User: What is the target, and where does the binder sit?

Advisor: It is a BIG2 domain-containing protein from Listeriaceae, possibly just one domain of it. The binder, a nanobody, is modelled against a site made of strands and loops. All structures and changes in binding discussed here are computer predictions, not laboratory measurements.

User: Here is the target: MPSTINELTVQNLQQMTYYEAQVSAVLNRIEGAKSDLILQKTRVSAPVLDIYFYGATYLTGIGTAGDNIVNCRIFKHGSTAAFATGTMTGEVLKIYLTGNANIVPGELYDVCVLDGRSGTTIIEGMRTTFKVEIPTISINPVTTTQKIVSGVTAKNIQVRISQNGTAKTVIWSDAETGAYTWNISPVAIGDMVKVETKVGTVYSSSAEYKVVV

And the starting nanobody: DVQLVESGGGLVQAGGSLRLSCAASGFTVGTDIMYWGRQAPGKGREWVSGITRYTGKTAYASSVKGRFTISRDNAKNTLYLQMNNLKPEDTALYYCVKYAFSGYDDPPGKPDTHYWGQGTQVTVSS

What touches what?

Advisor: Numbering is sequential along each chain, with no antibody scheme. Binder I33, W47, T52 and A59 gather around target I62. In CDR2, R53 forms a salt bridge with target D50. In CDR3, Y104 lies against target W172 and V199, and D112 pairs with target K94. Each design is compared with the parent, meaning the best design so far.

User: What does Y104W do?

Advisor: It is expected to help, and this design becomes the parent. Tryptophan gives up the tyrosine's contact with target W172, keeps target V199, and hydrogen bonds through its backbone to target T57. Binder T55 also gains hydrogen bonds to target D50. The larger ring may seat CDR3 more favorably.

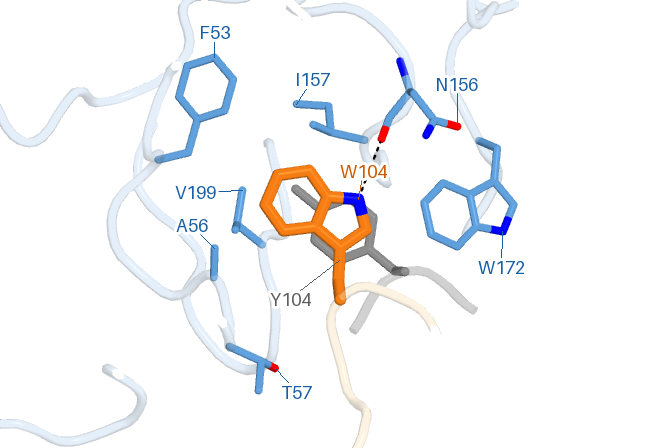
Y104W near target T57, W172 and V199, with the old side chain gray, the new one orange and target residues blue. Dashes in these pictures mark polar contacts in a single prediction; only those that persist from model to model count as bonds in the text.

User: And D106N, also in CDR3?

Advisor: This design ranks lower. The aspartate's backbone hydrogen bonds to target Y58, whereas asparagine has no lasting contact. The side chains are similar in shape, so the charge may help position the loop.

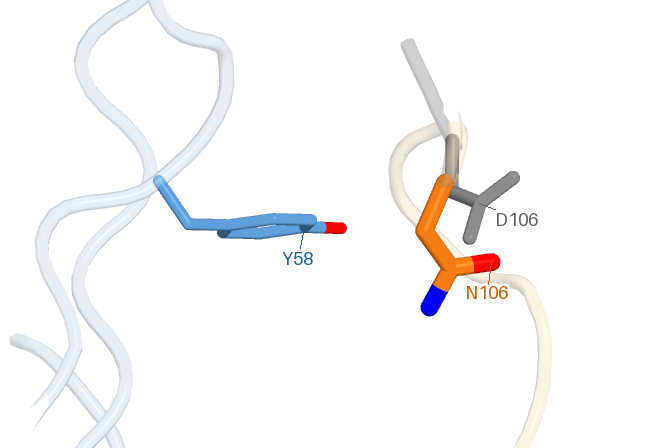
D106N beside target Y58.

User: What about Y54P in CDR2?

Advisor: It is expected to hurt badly. Proline still touches target D50 and I51, but the backbone hydrogen bond to D50 disappears, even as binder T52 gains a bond there. Proline lacks both an amide hydrogen and an aromatic ring, and either loss could matter.

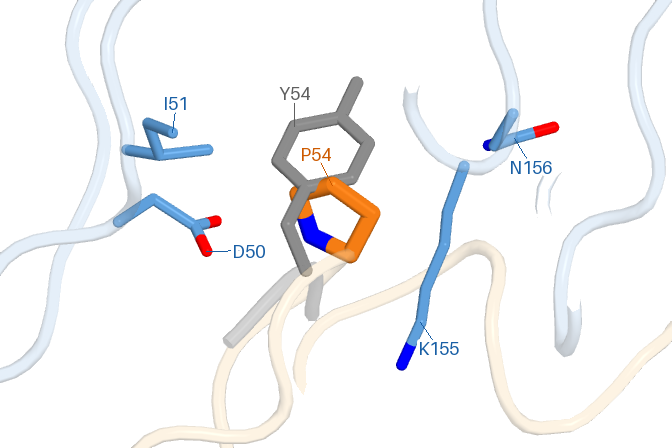
Y54P with target D50, I51, K155 and N156.

User: How does R53L+G103S fare?

Advisor: It ranks far lower. Leucine keeps the CDR2 backbone bond to target D50, and CDR3 position 103 has no stable contact before or after. Binder I33 loses target G61. Removing a positive charge near an aspartate may be costly, but the contacts explain little and the swaps cannot be separated.

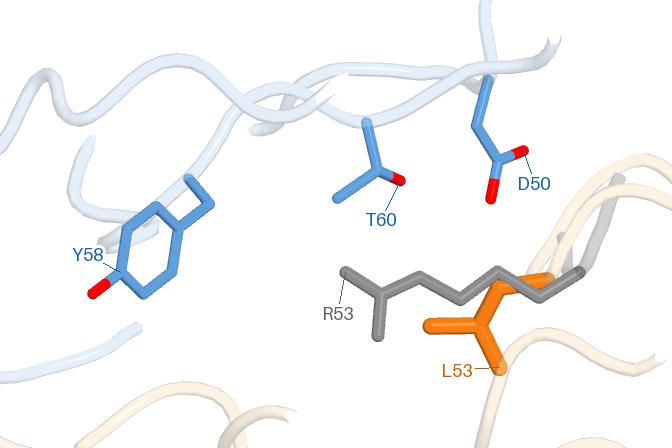
R53L with target D50, Y58 and T60.

User: And I33L+Y54G?

Advisor: The pair ranks far below the parent. In CDR1, isoleucine reaches target G61, I62 and V92, while leucine reaches only I62. Glycine abandons the tyrosine's contacts with target D50 and I51, and binder T55 and K57 lose hydrogen bonds. Both altered branching and a looser CDR2 may contribute.

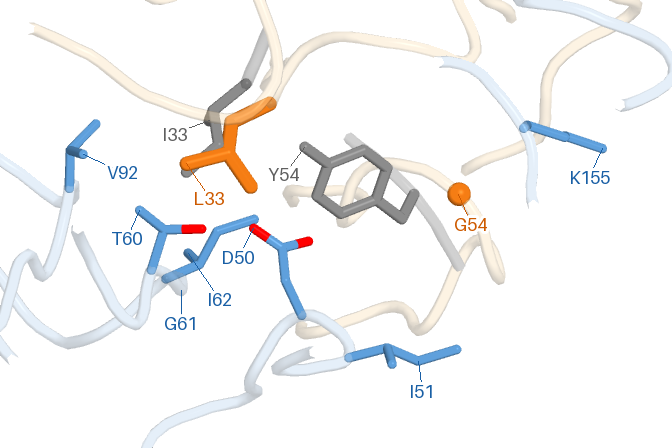
I33L+Y54G amid target D50, I51, G61, I62 and V92.

User: What happens with P108L in CDR3?

Advisor: The swap is expected to hurt. Proline rests against target Y96, but leucine finds no steady partner, and CDR2 contacts rearrange. The rigid proline ring may hold this stretch against the target strand.

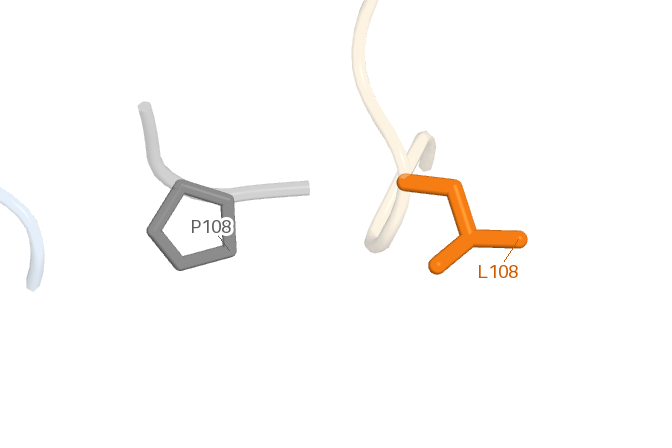
P108L, with the old binder laid onto the new pose.

User: What about D112R?

Advisor: It ranks much lower. The CDR3 aspartate forms a salt bridge with target K94, while arginine puts a positive charge beside that lysine. Trading attraction for repulsion is the likely cause.

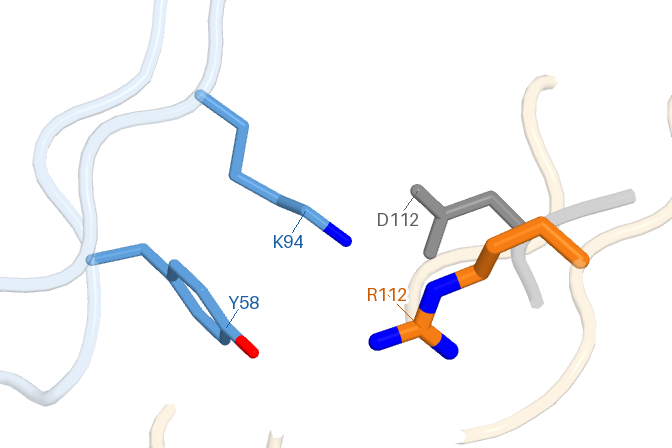
D112R near target Y58 and K94.

User: And G50S+T55S in CDR2?

Advisor: Together they are expected to hurt greatly. Binder S55 preserves the threonine's contacts with target D50 and I51. Binder S50 presses on target I62, which glycine only grazes, while binder I33 and W47 lose their hold on it. That suggests crowding, though neither swap is tested alone.

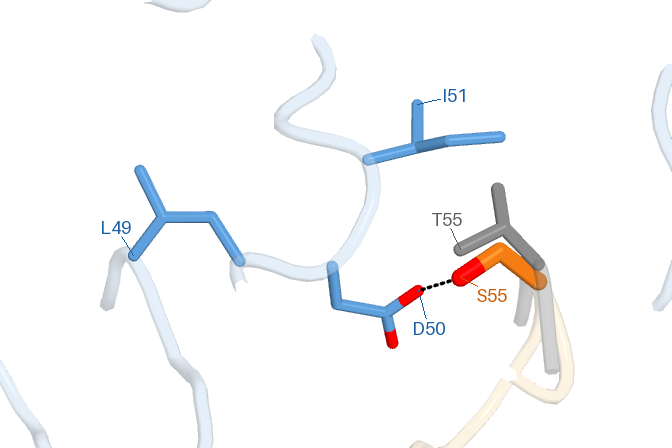
T55S beside target L49, D50 and I51.

User: How about T52S+Y99M?

Advisor: This design ranks far lower. In the parent, T52 in CDR2 touches target D50 and I62, and Y99 in CDR3 touches target T89 and V92. The variant cannot be placed reliably, so its contacts are unknown. Losing a methyl group and an aromatic ring could loosen the fit.

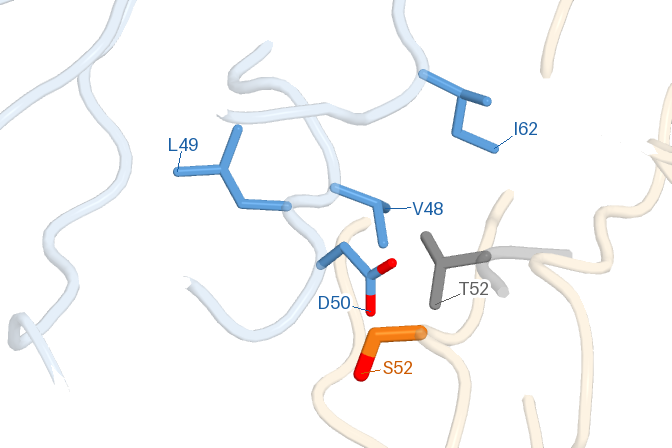
T52S with target V48, L49, D50 and I62.

User: What does G50L+Y99T do?

Advisor: It also ranks far below the parent, and its placement is too uncertain to read contacts from. Leucine might crowd target I62, and threonine might fall short of target T89 and V92, but both ideas are conjecture.

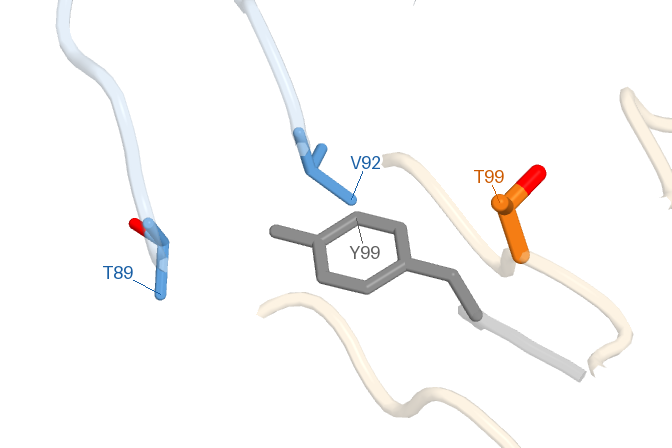
Y99T near target T89 and V92.

User: And H114F in CDR3?

Advisor: The ranking is essentially unchanged, so the parent stays. Histidine only brushes target T89, while phenylalanine settles against target T89 and V92. Losses elsewhere, including binder K57's hydrogen bond to target L49, may offset that added contact.

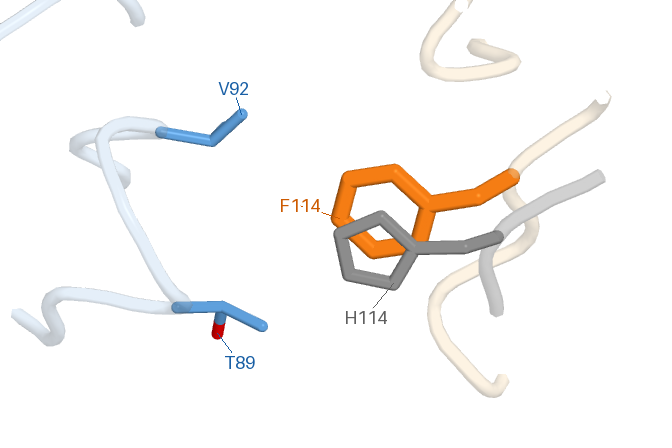
H114F beside target T89 and V92.

User: What about D105E?

Advisor: It ranks about level with the parent and is not kept. The CDR3 aspartate's backbone bond to target T57 gives way to a salt bridge with target K198 and contact with target G200. The longer side chain seems to trade one interaction for others of similar worth.

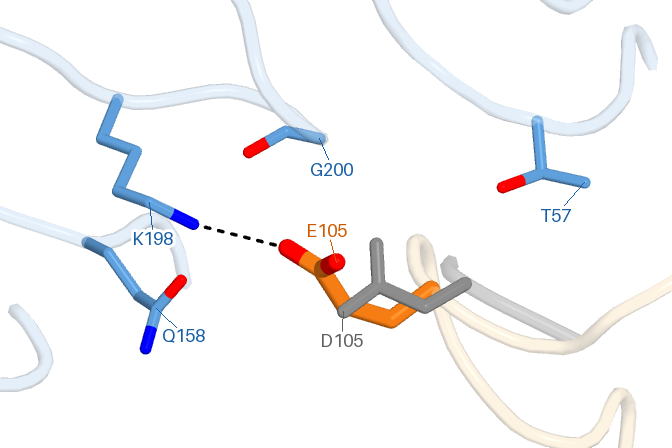
D105E with target T57, Q158, K198 and G200.

User: How does G103P fare?

Advisor: It ranks higher and joins Y104W in the parent. Glycine has no stable contact, whereas proline lies against target Y58, with main-chain hydrogen bonding to target T57 and Y58. Binder Y54 also gains contacts with target F53 and K155. Proline probably stiffens CDR3 in a shape suited to backbone pairing, which the earlier serine need not do.

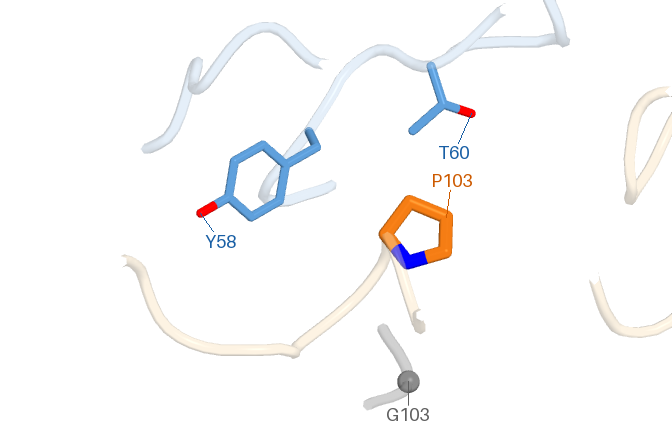
G103P near target Y58 and T60, with the old binder laid onto the new pose.

User: And T55S+K57L?

Advisor: These CDR2 swaps are expected to hurt severely. Serine keeps the backbone bond to target D50 but loses the side-chain bond and the contact with target I51. Leucine still touches target V48 but cannot replace lysine's hydrogen bond to the backbone of target L49. Either swap could be responsible.

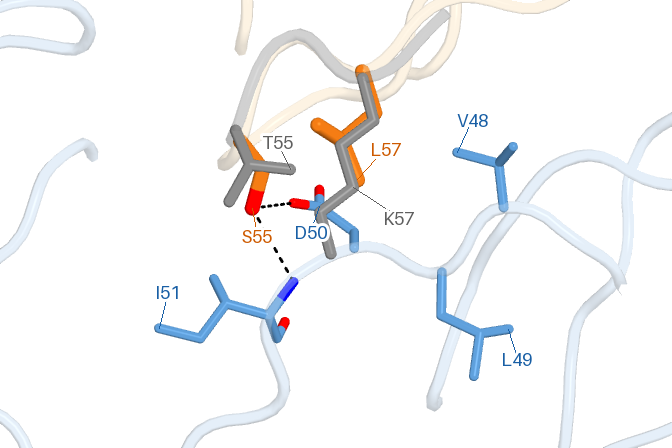
T55S+K57L along target V48, L49, D50 and I51.

User: What happens with G30S+D105Y?

Advisor: The design ranks higher, and both swaps carry forward. Position 30 in CDR1 has no lasting contact either way. Binder D105 only skims target T57 in the parent, but tyrosine nestles among target I157, Q158, W172, K198, V199 and G200, hydrogen bonding to the backbones of Q158 and K198. Meanwhile, binder Y54 loses its backbone bond to target D50. A hydroxyl-tipped ring plausibly fills the patch better than either acidic residue, though a contribution from G30S cannot be excluded.

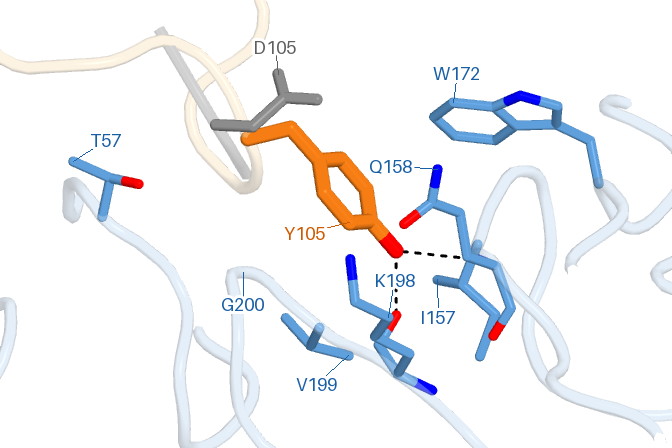
D105Y among target I157, Q158, W172, K198, V199 and G200.

User: What about Y99F?

Advisor: Removing that hydroxyl is expected to hurt. Phenylalanine keeps the tyrosine's contact with target V92 and adds target T89, while CDR1 and CDR2 contacts shift. The parent shows no hydrogen bond from this tyrosine to the target, so the contacts leave the drop unexplained.

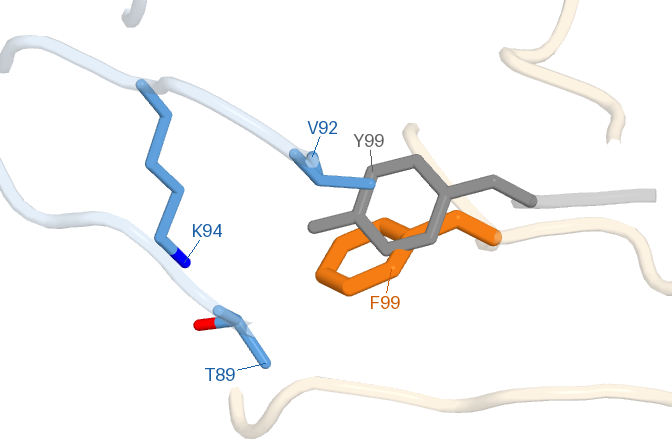
Y99F with target T89, V92 and K94.

User: And K110A+P111K in CDR3?

Advisor: It ranks much lower. Binder K110 only grazes target K94, and neither P111 nor the replacements make steady contact. However, binder F101 loses target Y58, and binder P103 loses its backbone pairing with target T57. The swaps may disturb the loop's shape from a distance.

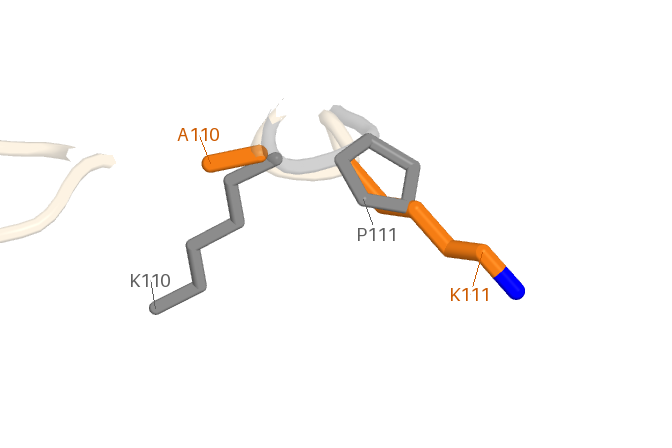
A close-up of K110A+P111K.

User: Which design is best overall?

Advisor: The one carrying G30S+G103P+Y104W+D105Y. It ranks far higher than the start, and its interface is predicted with confidence.

Its sequence is: DVQLVESGGGLVQAGGSLRLSCAASGFTVSTDIMYWGRQAPGKGREWVSGITRYTGKTAYASSVKGRFTISRDNAKNTLYLQMNNLKPEDTALYYCVKYAFSPWYDPPGKPDTHYWGQGTQVTVSS

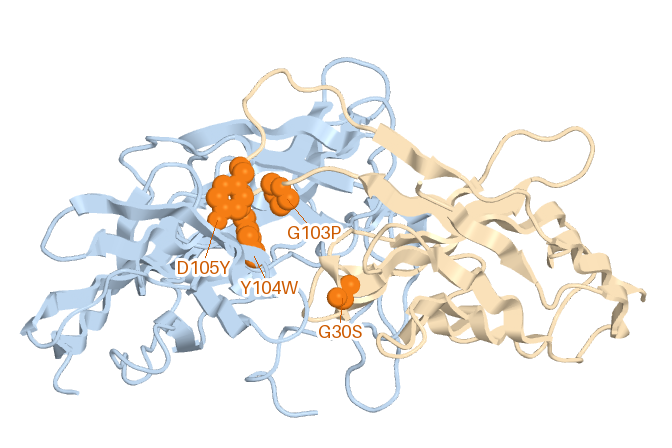
The whole final complex, with the target pale blue, the binder pale orange and side chains that differ from the start as orange spheres.

User: What does this target want from a binder?

Advisor: The predictions favor a firmly shaped, aromatic CDR3. Proline at binder position 103 pairs with the backbone of target T57 and Y58, tryptophan at 104 covers target F53, A56, I157 and V199, and tyrosine at 105 offers a ring and hydrogen bonds around target Q158, W172 and K198. They also favor keeping binder Y99, D106 and P108, with an acidic residue at 112 facing target K94.

Elsewhere, they favor binder I33 and W47 around the hydrophobic target I62, with glycine at binder position 50 leaving room. Binder R53, T55 and K57 suit the target loop from V48 to I51, combining polar groups with close contact, while binder Y54 reaches target K155 and N156. Most of that evidence comes from paired swaps or contacts alone, so individual preferences are less certain.

The predictions argue against a positive charge at binder position 112, proline at 54, bulk at 50, and replacing K110 and P111 together. Extra contact at one residue is not enough, as H114F and Y99F show, so each swap is best judged across the whole interface.